The binder covers the N-terminal stretch of Arabidopsis thaliana chloroplastic rhodanese-like domain-containing protein 15, where a loop runs into a strand, along with neighbouring helices and a second strand. Every binding effect and structure described here is computed, not measured.

Target: AVKIPTSVPVRVARELAQAGYRYLDVRTPDEFSIGHPTRAINVPYMYRVGSGMVKNPSFLRQVSSHFRKHDEIIIGCESGQMSFMASTDLLTAGFTAITDIAGGYVAWTENELPVEE

Starting nanobody (VHH): AVQLQASGGGFVQPGGSLRLSCAASGFTFSLLIVGWFRQAPGKEREFVSAILSYGGRTYYADSVKGRFTISRDNSKNTVYLQMNSLRAEDTATYYCAAVPFFRHFSEDNLDYWGQGTQVTVSS

Folding the sequences together gives this model.
Amino acid sequence: AVKIPTSVPVRVARELAQAGYRYLDVRTPDEFSIGHPTRAINVPYMYRVGSGMVKNPSFLRQVSSHFRKHDEIIIGCESGQMSFMASTDLLTAGFTAITDIAGGYVAWTENELPVEE
Amino acid sequence: AVQLQASGGGFVQPGGSLRLSCAASGFTFSLLIVGWFRQAPGKEREFVSAILSYGGRTYYADSVKGRFTISRDNSKNTVYLQMNSLRAEDTATYYCAAVPFFRHFSEDNLDYWGQGTQVTVSS
Repeated sequence: AVKIPTSVPVRVARELAQAGYRYLDVRTPDEFSIGHPTRAINVPYMYRVGSGMVKNPSFLRQVSSHFRKHDEIIIGCESGQMSFMASTDLLTAGFTAITDIAGGYVAWTENELPVEE
Repeated sequence: AVQLQASGGGFVQPGGSLRLSCAASGFTFSLLIVGWFRQAPGKEREFVSAILSYGGRTYYADSVKGRFTISRDNSKNTVYLQMNSLRAEDTATYYCAAVPFFRHFSEDNLDYWGQGTQVTVSS
């Protein structure tokens, strides 16, 4: 069955966060440590290994350790591509309230939304 | 309550074109994700196409990519499905369906369904 994540601009994502959605940051740990949205939880979708990237084999397990299937979640990566893929994987795994952030962390910072280190 | 009305079906020869419309009422249309499914007799209903509320991002089933184009006109509260290069296997009842923007689009997650419109592709 086809499952298509909804994707919203960052200012809509900010409104969702204010309504109680939690931010899942799927960037690498190095990217996250340099700066991330306030109260974001990092679960990398991919890891950097040498000159390439490999999928995190524990992604679903690690997300499930922080979130329940019905939790309201906004998902962001650096610029939007990986967060859409991660959103699709989570929907397939039975998460019910997933929203992708179009433009990712780049758009978040360009719109001067809250961040921390 | 949201009400969806699908229209524009008909009879067409192979290689022809049709444009389906899905008109919505009863909700802020620009906040809906809208899409199309189709069902031929004796077959399971299958996904055809969807368009997101924000940004107009579009999705297509592999069987229709390059031939069908989904679009929306929020001023008319309508989503369109332009169907080109029609084939006999496109014969089906076409249904539009919708969900608010904060939910994902999937057959088991859609709140609103329109009545179908028949598309018949025959020599």

Numbering is sequential along each chain and follows no antibody scheme. All mutations are in the binder.

## Variant 1: H104A

H104A underperforms the starting design in silico by a wide margin. His104, in CDR3, rests against the target's helical Leu91, and with alanine the model cannot place the binder reliably. Lost side-chain bulk may be responsible, at least in this sequence background.

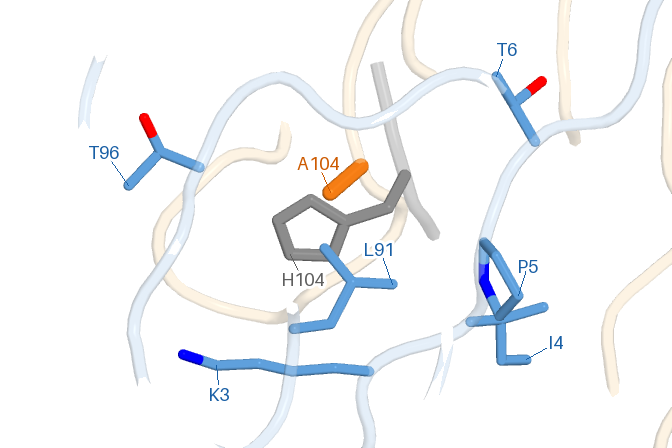
H104A (old side chain gray, new orange) with target Lys3, Ile4, Pro5, Thr6, Leu91 and Thr96 (blue). These views use one predicted model apiece and draw its polar contacts as dashes; the discussion ignores those that don't recur across predictions.

## Variant 2: S106Q

S106Q is predicted to bind far more weakly than the starting design. CDR3 Ser106 lies against target Lys3. The longer glutamine may fit this loop poorly, but the resulting complex is too uncertain to show why.

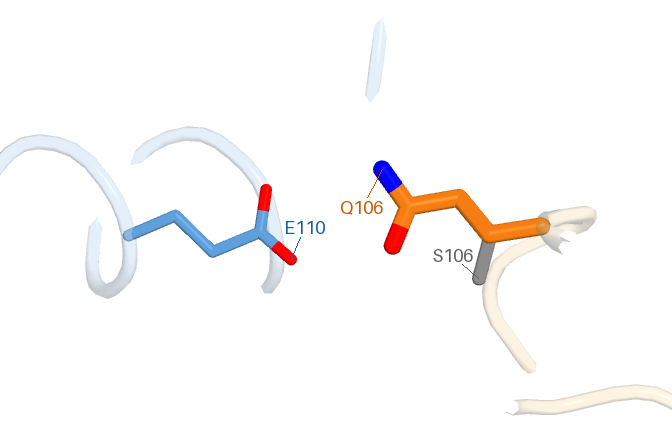
S106Q, with the old binder superposed on the new pose and target Glu110 drawn.

## Variant 3: F101Y

F101Y leaves predicted binding essentially unchanged and is not kept. Either CDR3 residue makes a backbone hydrogen bond with target Thr6 and covers Val8 and Val12. The shared ring appears sufficient for these hydrophobic valines.

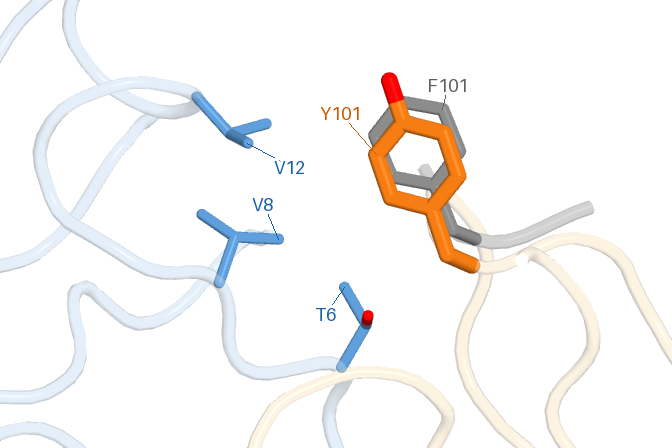
F101Y with target Thr6, Val8 and Val12.

## Variant 4: L52W/Y59L/F105W

L52W/Y59L/F105W brings a large predicted loss. In CDR2, Leu52 grazes target Ile4, Pro5 and Ser7, while Tyr59 contacts target Ile4 and Phe84. CDR3 Phe105 both packs against Ile4 and pairs with its backbone. The variant has no dependable binding mode. Crowding around Ile4 is plausible, but no single mutation can be blamed.

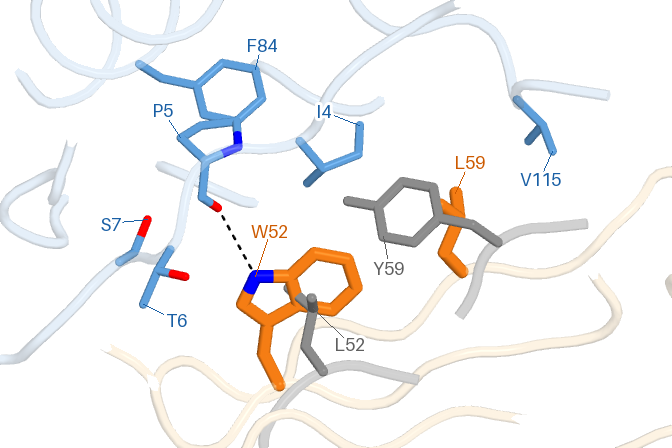
L52W and Y59L with target Ile4, Pro5, Thr6, Ser7, Phe84 and Val115.

## Variant 5: Y54L

Y54L is less likely to bind, by the model, so the starting design remains the current lead. Leucine retains this CDR2 position's contacts with target Val8, Pro9 and Val12. Binder Phe101 loses Val12, however, even as binder Leu52 and His104 pick up target Thr6 and Lys3, respectively. An aromatic ring may support the surrounding packing better than a branched chain.

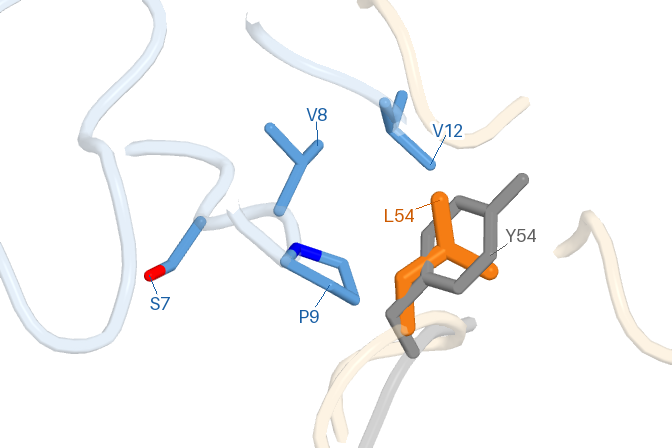
Y54L with target Ser7, Val8, Pro9 and Val12.

## Variant 6: R57S

R57S gives a slight predicted gain and becomes the current lead. CDR2 Arg57 leans on target Phe84, whereas serine makes no persistent contact. The contacts do not explain the gain, though holding a flexible, charged chain against a hydrophobic residue may carry a cost.

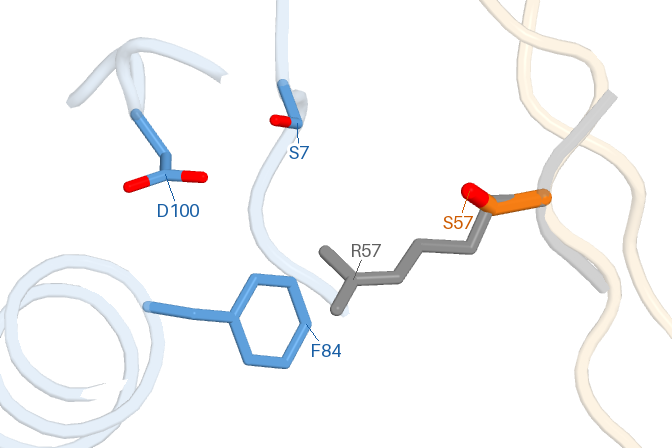
R57S with target Ser7, Phe84 and Asp100.

## Variant 7: Y54F

Y54F performs on a par with the current lead in silico and is set aside. Phenylalanine still covers target Val8, Pro9 and Val12, and binder His104 gains contact with target Lys3. Taken with Y54L, this suggests that the ring matters and the hydroxyl is dispensable.

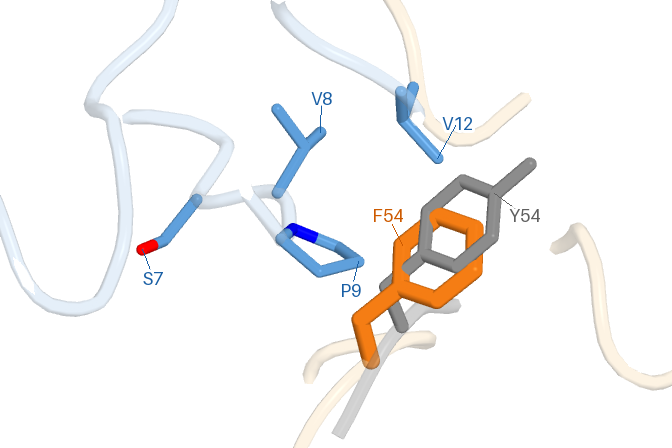
Y54F with target Ser7, Val8, Pro9 and Val12.

## Variant 8: F102Y

With F102Y, predicted binding holds level and the current lead stands. CDR3 Phe102 only brushes target Thr6, Tyr21 and Thr99, and tyrosine skims just the two threonines. Its hydroxyl apparently finds no partner in this setting.

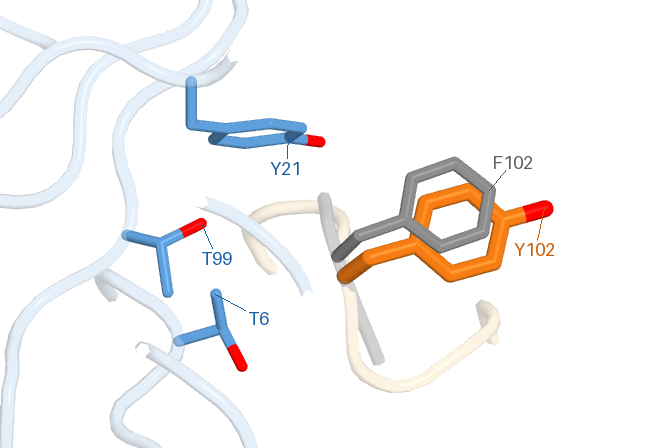
F102Y with target Thr6, Tyr21 and Thr99.

## Variant 9: S106D

S106D is much less likely to bind than the current lead, by the model. Replacing the serine beside target Lys3 with aspartate offers a complementary charge, yet no reliable complex emerges. Opposite charges alone seem insufficient here.

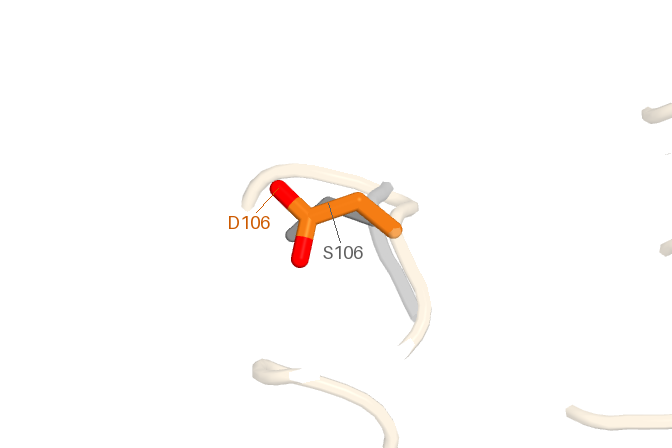
S106D, with the old binder superposed on the new pose and no target residue near enough to draw.

## Variant 10: F102Y/H104A/S106D

F102Y/H104A/S106D slightly outperforms the current lead in silico, and all three mutations join R57S. Position 102, previously peripheral, now makes a backbone hydrogen bond with target Thr99. Ala104 keeps histidine's contact with target Leu91, and Asp106 adds a salt bridge to the packing against target Lys3. Binder Glu107 also engages target Ala1 and hydrogen-bonds to the backbone of Val2.

Separately, two of these mutations give large predicted losses and the other is neutral. Together they may let CDR3 settle differently, so the credit belongs to the combination.

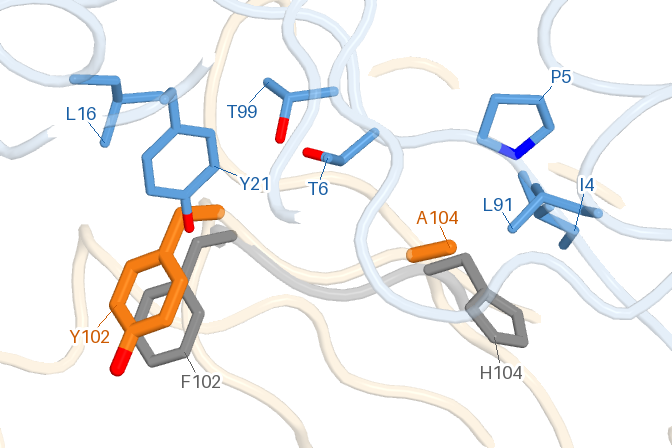
H104A and F102Y with target Ile4, Pro5, Thr6, Leu16, Tyr21, Leu91 and Thr99.

## Variant 11: A50F/Y59S/F105Y

A large predicted loss follows A50F/Y59S/F105Y, which is discarded. In the current lead, CDR2 Ala50 lightly touches target Ile4, while Tyr59 and Phe105 press against it. The variant's placement is uncertain. Added bulk, a missing ring or a new hydroxyl could each disturb this hydrophobic cluster, and their effects cannot be separated.

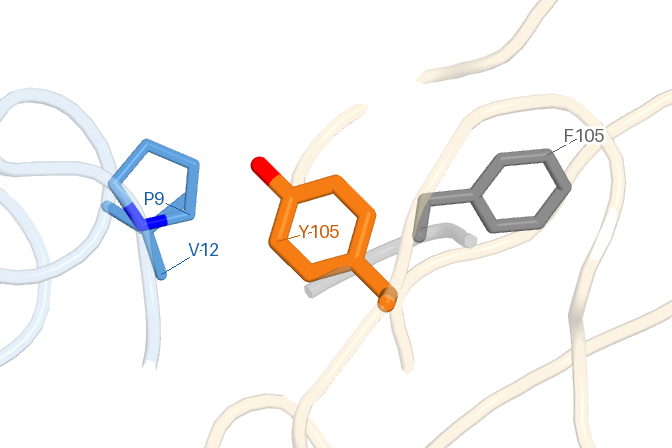
F105Y, with the old binder superposed on the new pose and target Pro9 and Val12 drawn.

## Variant 12: N109L

N109L is predicted to bind more tightly and is carried forward. CDR3 Asn109 has no lasting contact with the target, whereas leucine reaches target Thr96. Its nonpolar side chain probably extends the interface by covering the threonine's methyl group.

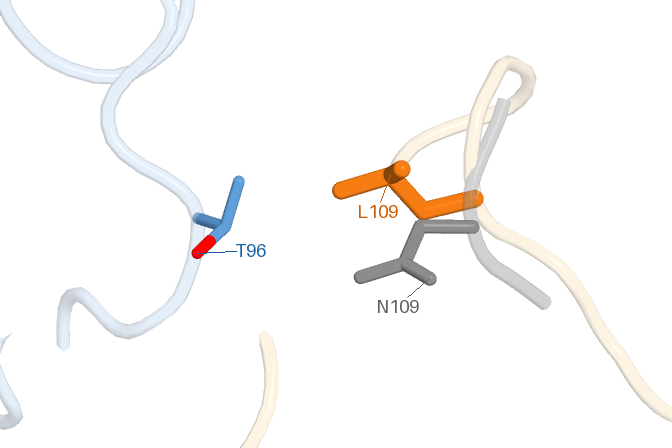
N109L with target Thr96.

## Variant 13: R103Q

R103Q underperforms the current lead in silico and is dropped. Both residues make only glancing contact with target Thr6, but neighbouring binder Tyr102 loses its backbone hydrogen bond with target Thr99. Arginine may therefore act indirectly, by supporting the shape of CDR3.

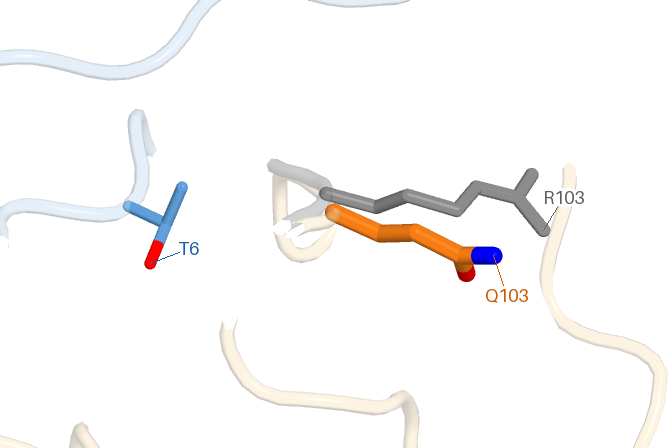
R103Q with target Thr6.

## Variant 14: I33N

I33N yields a predicted gain and is kept. In the current lead, CDR1 Ile33 scarcely reaches target Thr6, whereas asparagine hydrogen-bonds to it, suggesting that an amide better suits this polar residue. Binder Leu52 now packs against target Ile4, and binder Tyr54 exchanges target Val12 for Ser7 and Ala102.

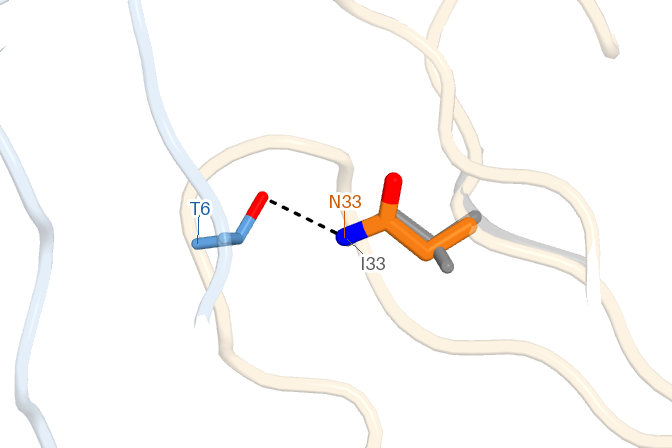
I33N with target Thr6.

## Final design

The best design overall carries I33N/R57S/F102Y/H104A/S106D/N109L. It far outperforms the starting design in silico, and its interface is modelled with confidence.

Final sequence: AVQLQASGGGFVQPGGSLRLSCAASGFTFSLLNVGWFRQAPGKEREFVSAILSYGGSTYYADSVKGRFTISRDNSKNTVYLQMNSLRAEDTATYYCAAVPFYRAFDEDLLDYWGQGTQVTVSS

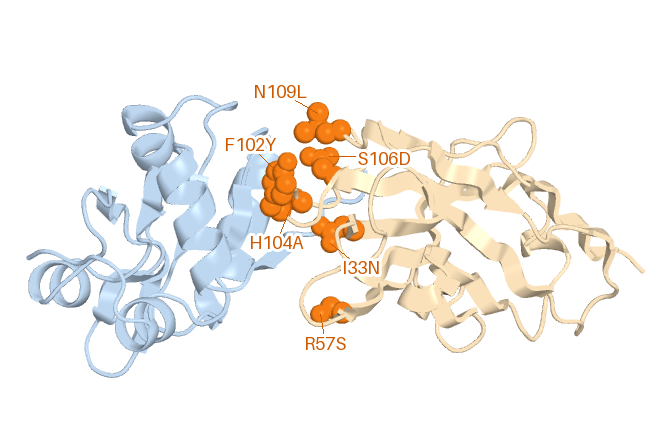
The final complex, with the target pale blue, the binder pale orange and side chains that differ from the start as orange spheres.

## What the target wants from a binder

The predictions favor a CDR3 that follows the target's N-terminal stretch, with binder Glu107, Phe105 and Phe101 making backbone hydrogen bonds to target Val2, Ile4 and Thr6, respectively. They also favor hydrophobic cover: binder Phe37, Phe47, Leu52, Tyr59 and Phe105 around target Val2 and Ile4, and phenylalanine or tyrosine at binder positions 54 and 101 around target Val8.

Beyond this core, the model prefers binder Asn33 as a polar partner for target Thr6, Leu109 against target Thr96 and, slightly, a small serine at 57. Binder Asp106 and Asp108 pair with target Lys3, but Asp106 is favored only alongside Tyr102 and Ala104.

The predictions argue against changing binder position 104 or 106 in isolation, removing the ring at 54, replacing Arg103 with glutamine, or remodelling several residues around target Ile4 at once.